# Substitutions in a minibinder against a DUF1311 protein

The target was a DUF1311 domain-containing protein from an unclassified Synechococcus.

Target sequence: MISGIVLLLTSGFWIGTASAASLQSVNPVAMECFRLDRIASCQSALIRAEELQRRAASMDRYPCQTMLLGLQSDLVMVQLSAGRGKKAVDFLTDVNRQCRGF

Starting binder sequence: MDEIDEIVEEIVSKFDDENFKKGIREAAEEIKEKAKGYDIEEIKKFFESFPKDDPQKQVRALFMILHYLD

In silico complex, binder last:
């Protein structure tokens, strides 16, 4: 009698739904990164921005994909102590415009 | 700024979409304009620190340079 099947189903269920990143889920963490220099927030926002960028590419939303790569650049720059401050916040506004519907 | 052009064309050769490639090339032209007075060897070393087998992260590095110079 093998009970491992139940454990595998519960594990797989978690992975499949947690990755539905959205601009709504990225924006507050990116703002914490840019305004508060919270490195953990930068890393969390980066993971979500990378997922969104792959989705934009798969949907042929190339202006959005380009802006999401720019967002990722700003998130990494904060982690390197080279953050742009307000310029990164302003760039996020452009990301939201180009990526409407994400 | 022949060195930046060589780096950029290597990167864009890994993508097929002409609109995306245009965006990358436009960023490169801004870098060349804004990089006047900077040491081009430092820019080259920065690109070399990123894995060549990840073209999207190489594009990200290009935008990091552009945003740093901005």
């Amino acid at each position: 009698m093998i009970s491992g099947i139940v454990l595998l189903l519960t594990s797989g269920f978690w992975i499949g739904t947690a990755s539905a990143a959205s601009l709504q889920s990225v924006n507050p963490v990116a703002m914490e990164c840019f305004r508060l220099d919270r490195i953990a927030s930068c890393q969390s926002a980066l993971i979500r921005a990378e997922e969104l960028q792959r989705r934009a590419a798969s949907m042929d939303r190339y202006p959005c994909q380009t802006m999401l790569l720019g967002l990722q650049s700003d998130l990494v720059m904060v982690q390197l102590s080279a953050g742009r401050g307000k310029k990164a916040v302003d760039f996020l506004t452009d990301v939201n415009r180009q990526c409407r519907g994400f | 700024m022949d060195e930046i052009d060589e780096i950029v064309e290597e990167i864009v050769s890994k993508f097929d979409d002409e609109n995306f490639k245009k965006g990358i090339r436009e960023a490169a032209e801004e870098i060349k304009e804004k990089a006047k007075g900077y040491d081009i060897e430092e820019i080259k070393k920065f690109f070399e620190s990123f894995p060549k087998d990840d073209p999207q992260k190489q594009v990200r590095a290009l935008f990091m340079i552009l945003h740093y110079l901005d």

Every structure and binding outcome described here came from computation rather than experiment.

## F63S

The first design put serine in place of F63, a ring on the binder's fourth helix that lay against target T66, L69 and G70. In short, F63S pushed predicted binding downward. No reliable bound arrangement emerged, perhaps because a small polar side chain could not cover the surface around L69 and G70. The starting sequence remained the working design.

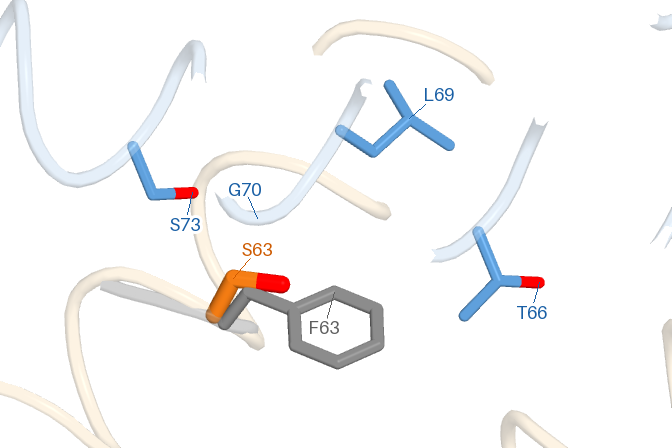
F63S laid onto the earlier design's pose, with the old side chain gray, the new one orange, and target T66, L69, G70 and S73 blue. Each close-up shows one of several predicted models, with close polar atoms joined by dashes; the description keeps to bonds found in a majority of the models.

## D17S

Binder D17, a loop residue resting on target Y62, became serine. Under D17S, predicted affinity went up. Serine still touched Y62, so the gain came without a new partner; a small neutral group may have sat more easily beside the ring than a carboxylate did. D17S entered the working design.

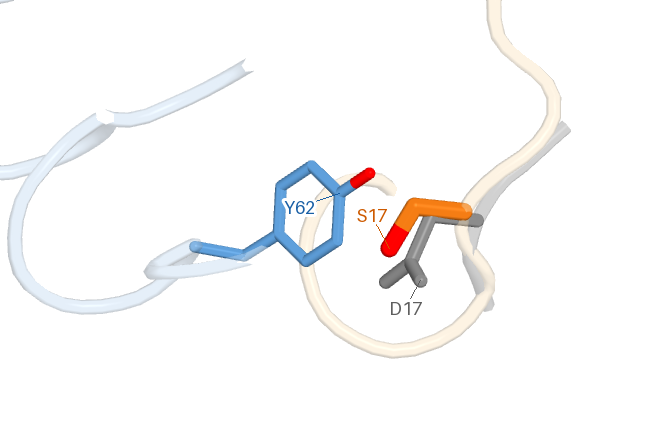
D17S beside target Y62.

## F20M

On the binder's second helix, F20 contacted target Y62, Q65 and L69, and was changed to methionine. Once F20M was introduced, the modelled interaction weakened. The binder could not be placed with confidence. Methionine is hydrophobic too, but its flexible chain probably made a poor stand-in for a flat ring.

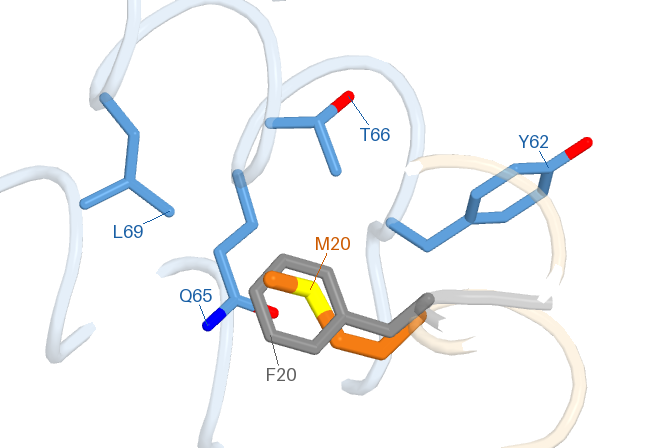
F20M with target Y62, Q65, T66 and L69.

## F20L+F63M

Two binder rings were replaced together: F20, against target Y62, Q65 and L69, by leucine, and F63, against T66, L69 and G70, by methionine. This variant was predicted to bind far less tightly than the working design. Its placement was uncertain. Removing both rings around target L69 may have undone the packing there, though neither substitution could be blamed individually.

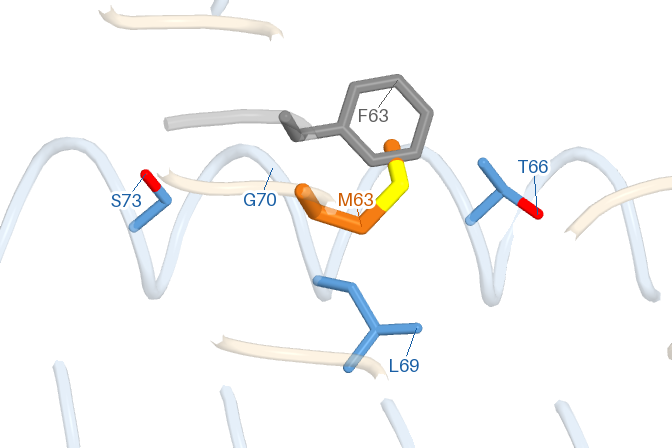
F63M with target T66, L69, G70 and S73.

## F20I

Isoleucine was next tried in place of binder F20, the ring meeting target Y62, Q65 and L69. F20I drove predicted binding sharply downward. There was no dependable complex to inspect, but isoleucine branches close to the backbone and plausibly lacked the reach and flat face of phenylalanine.

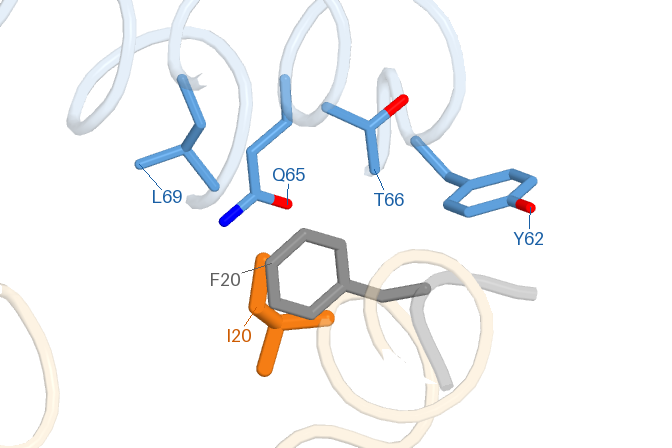
F20I near target Y62, Q65, T66 and L69.

## F20Y

F20Y added a hydroxyl to the same binder ring, where it lay among target Y62, Q65 and L69. Under this substitution, computed affinity fell steeply. The model gave no trustworthy contacts. Aromatic character alone seemed insufficient, and the hydroxyl may have been crowded or buried without a partner. The working design kept F20.

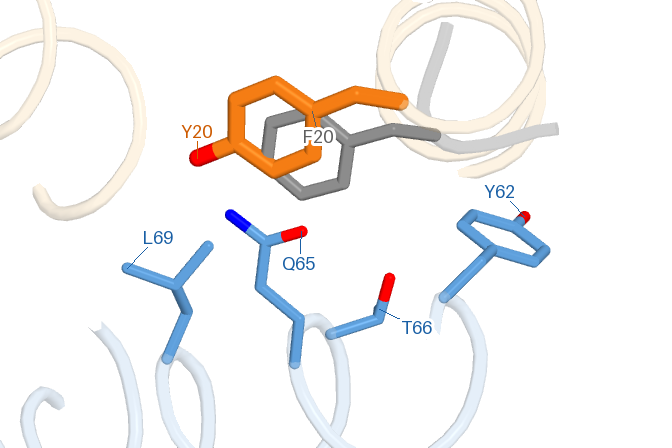
F20Y alongside target Y62, Q65, T66 and L69.

## H67D

Binder H67, on the fourth helix, hydrogen-bonded to target D74 and R84 and also lay against G70, M77 and F91. Once aspartate replaced it, the predicted interaction weakened greatly. No convincing binding mode was found. Aspartate would have brought a negative charge near D74 while removing a ring from beside M77 and F91, and either could have been costly.

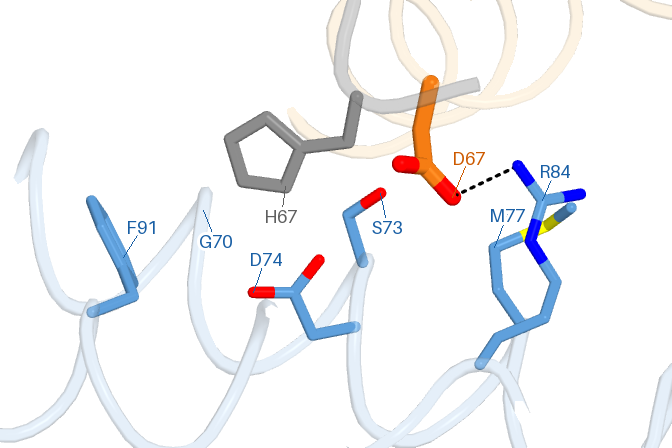
H67D with target G70, D74, M77, R84 and F91.

## R60F

Phenylalanine replaced binder R60, a fourth-helix residue that formed a salt bridge with target E50, a hydrogen bond to Q72 and a backbone hydrogen bond to S73, while lying along Q72, S73 and V76. The R60F variant was predicted to bind much less tightly than the working design. Its position on the target was unresolved. A broad, rigid ring probably could not follow the path of arginine's slender chain.

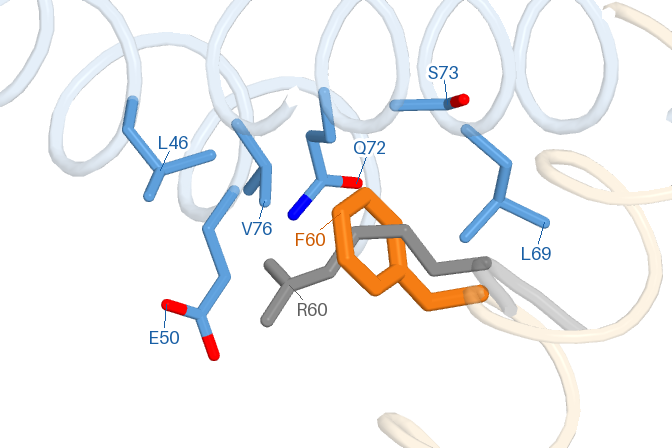
R60F with target E50, Q72, S73 and V76.

## S17W

The binder's loop serine at position 17, touching target Y62, was exchanged for tryptophan. S17W pushed modelled binding a long way down. No reliable complex resulted. Together with D17S, this suggested that the loop suited a small residue and had little room for a double ring, so S17 stayed.

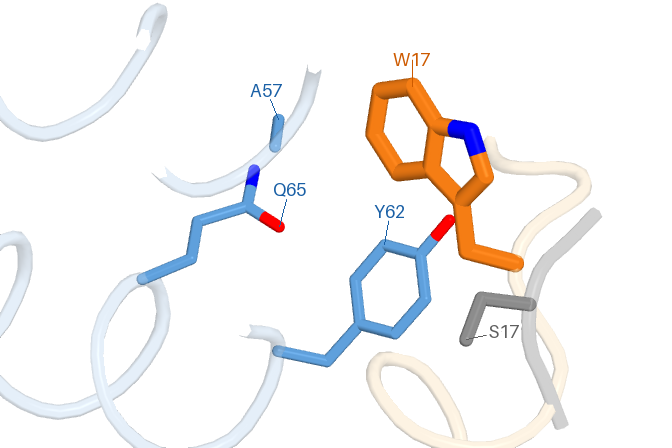
S17W near target A57, Y62 and Q65.

## N19E

Binder N19, on the second helix, also leaned on target Y62 and was changed to glutamate. Under N19E, predicted affinity rose substantially. E19 still touched only Y62, so the contacts did not explain the size of the gain. Glutamate favors helices more than asparagine does and may have steadied this segment. The working design now carried D17S+N19E.

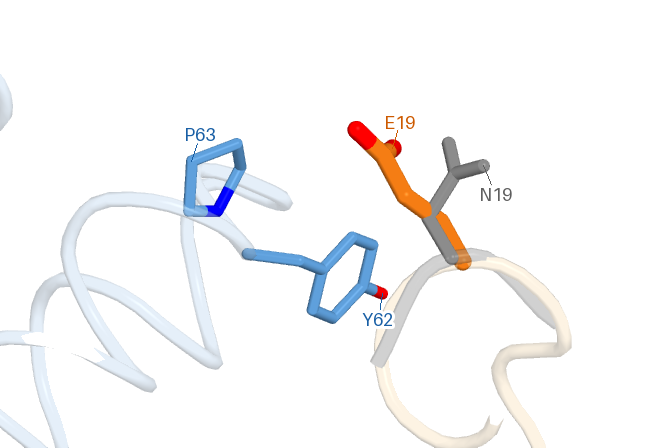
N19E beside target Y62 and P63.

## F20M with E19 present

Methionine was tried again at binder F20, which still met target Y62, Q65 and L69 in the updated working design. Once F20M was introduced, the computed interaction weakened. This time the contacts could be read: M20 kept Y62 and Q65 but lost L69. That suggested the ring's value lay in spanning from Y62 to L69, and F20 was retained.

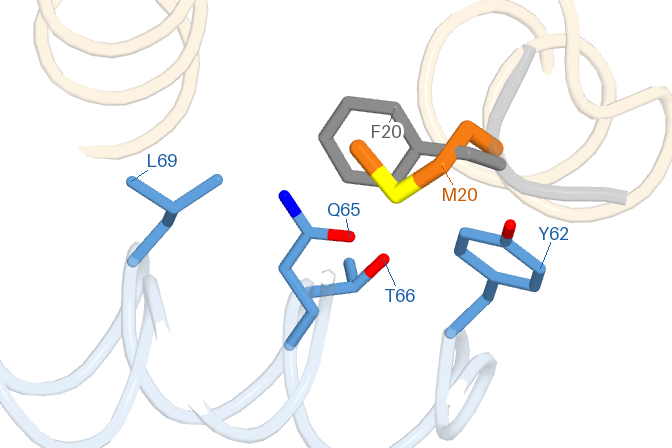
F20M among target Y62, Q65, T66 and L69.

## G23F+Q56Y

Binder G23, on the second helix, had no consistent target contact and became phenylalanine. Q56, on the fourth, only grazed target Q53 and L69 and became tyrosine. The pair was predicted to bind more tightly than the working design.

F23 lay against target Y62, P63 and T66, while Y56 settled onto Q53 and L69. Both rings appeared to fill underused space, although their separate contributions were unknown. Both joined D17S and N19E in the working design.

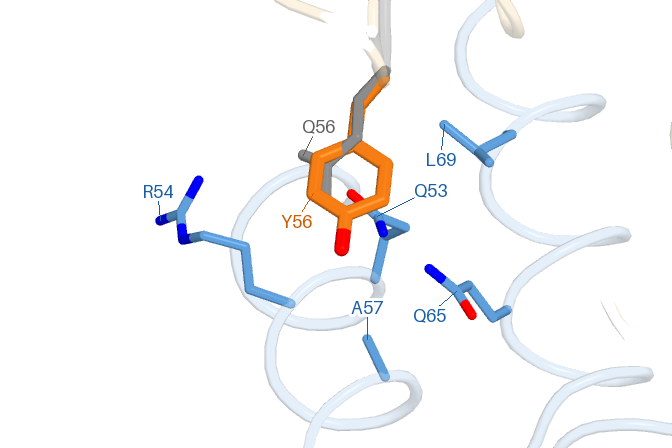
Q56Y with target Q53, R54, A57, Q65 and L69.

## R60I+M64L

Isoleucine replaced binder R60, which engaged target E50, Q72, S73 and V76, and leucine replaced M64, which rested on S73, V76 and M77 one helical turn away. R60I+M64L sent predicted binding steeply downward. The bound arrangement was left uncertain. Branched side chains may have fitted poorly where long, flexible ones had lain, but the loss could not be assigned to either alone.

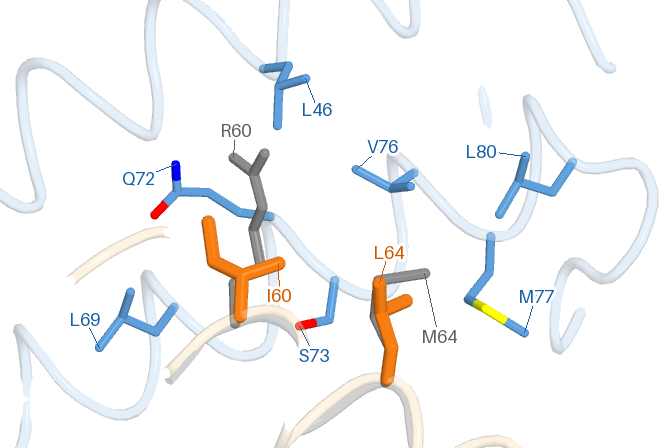
R60I+M64L with target Q72, S73, V76 and M77.

## E19F

Binder E19, in contact with target Y62, was changed to phenylalanine. Under E19F, expected affinity went down. F19 touched P63 as well as Y62, a reminder that reaching more of the target need not improve a design. Glutamate may have better suited the helix or the surrounding water, and it was kept.

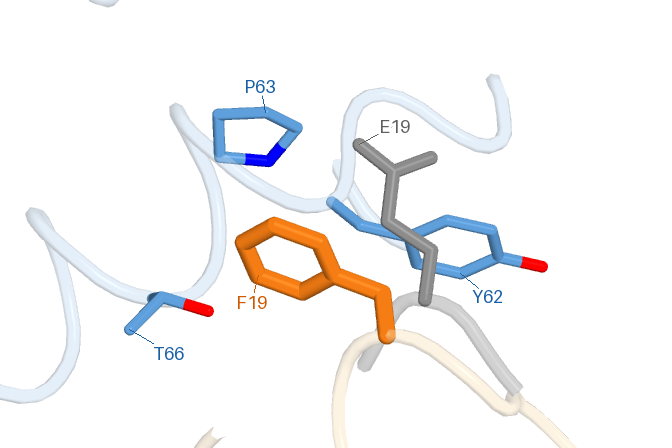
E19F beside target Y62, P63 and T66.

## Y56Q+H67Q

Glutamine replaced both binder Y56, which rested on target Q53 and L69, and H67, which hydrogen-bonded to D74 and R84 and touched G70, M77 and F91. Once the pair was introduced, the modelled interaction weakened markedly.

Q56 only brushed target Q53, R54 and L69. Q67 hydrogen-bonded to the backbone of G70 and touched M77 and R84, but lost the F91 contact and the hydrogen bonds to D74 and R84. Either site could have accounted for the decline, and neither substitution was kept.

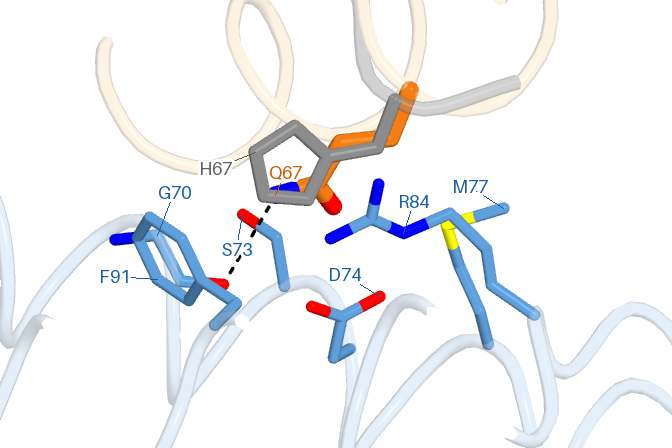
H67Q with target G70, D74, M77, R84 and F91.

## R60M

Methionine took the place of binder R60, with its salt bridge to target E50, hydrogen bond to Q72 and packing along Q72, S73 and V76. The R60M variant was predicted to bind about as tightly as the working design.

M60 preserved that packing and the backbone hydrogen bond to S73, while giving up the salt bridge and the Q72 hydrogen bond. A long, unbranched shape therefore seemed to matter more here than charge. With no clear gain, R60 stayed.

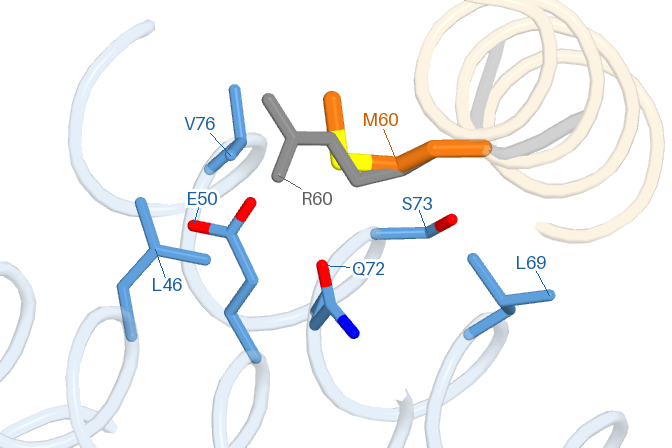
R60M near target E50, Q72, S73 and V76.

## F23V+Y56R

Binder F23, against target Y62, P63 and T66, became valine, and Y56, against Q53 and L69, became arginine. Together they pushed predicted binding far downward. No credible placement remained. Valine may have been too short, and arginine's charge unwelcome beside L69, but the paired design could not separate these possibilities.

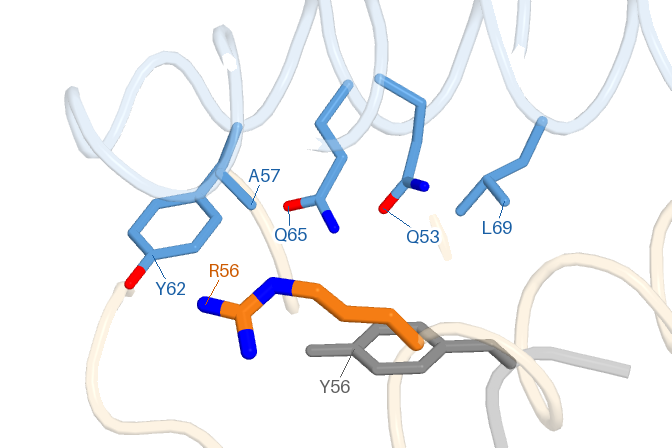
Y56R with target Q53, A57, Y62, Q65 and L69.

## R60Y

Tyrosine was substituted for binder R60, which reached target E50 and ran along Q72, S73 and V76. Under R60Y, computed affinity dropped sharply. The model settled on no dependable complex. As with phenylalanine, ring bulk was the likelier problem, since methionine had shown that the charge could be spared. The working design was unchanged.

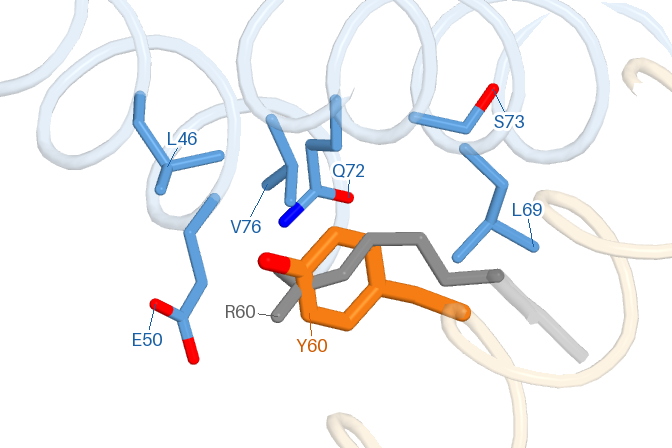
R60Y alongside target E50, Q72, S73 and V76.

## D17S+N19E+G23F+Q56Y

The best design overall carried these four substitutions. It was predicted to bind far better than the starting binder, and its interface was modelled with confidence.

Final binder sequence: MDEIDEIVEEIVSKFDSEEFKKFIREAAEEIKEKAKGYDIEEIKKFFESFPKDDPYKQVRALFMILHYLD

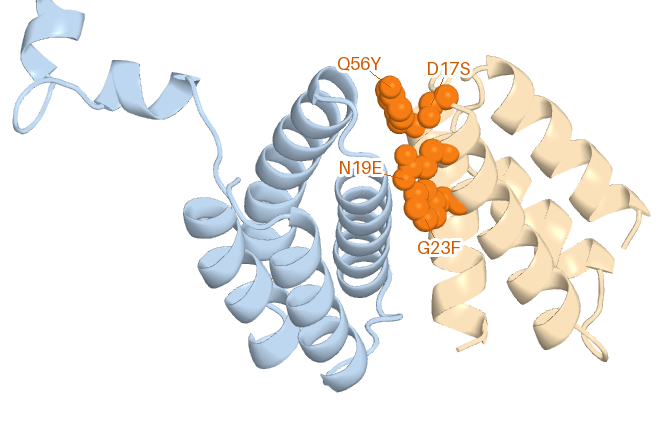
The whole final complex, with the target pale blue, the binder pale orange, and side chains that differ from the start as orange spheres.

## What the predictions favored

The predictions favored aromatic packing over the target surface from Y62 to G70, extending to Q53. Binder F20 and F63 were central, and position 20 preferred phenylalanine even to tyrosine. F23 and Y56, supported only as a pair, widened that coverage. Beside target Y62, a small neutral serine did best at binder position 17, and glutamate at 19.

Along the binder's fourth helix, position 60 suited a long, unbranched side chain, either arginine or methionine, and position 67 suited histidine, with its hydrogen bonds to target D74 and R84. Binder V59 touched target L69, M64 covered S73, V76 and M77, and the terminal D70 engaged R84 and K87, but none of these three was varied alone.

The changes to avoid, according to the predictions, were rings at binder positions 17, 19 and 60, a negative charge at 67 beside target D74, and loss of the aromatic side chains gathered around target Y62 and L69.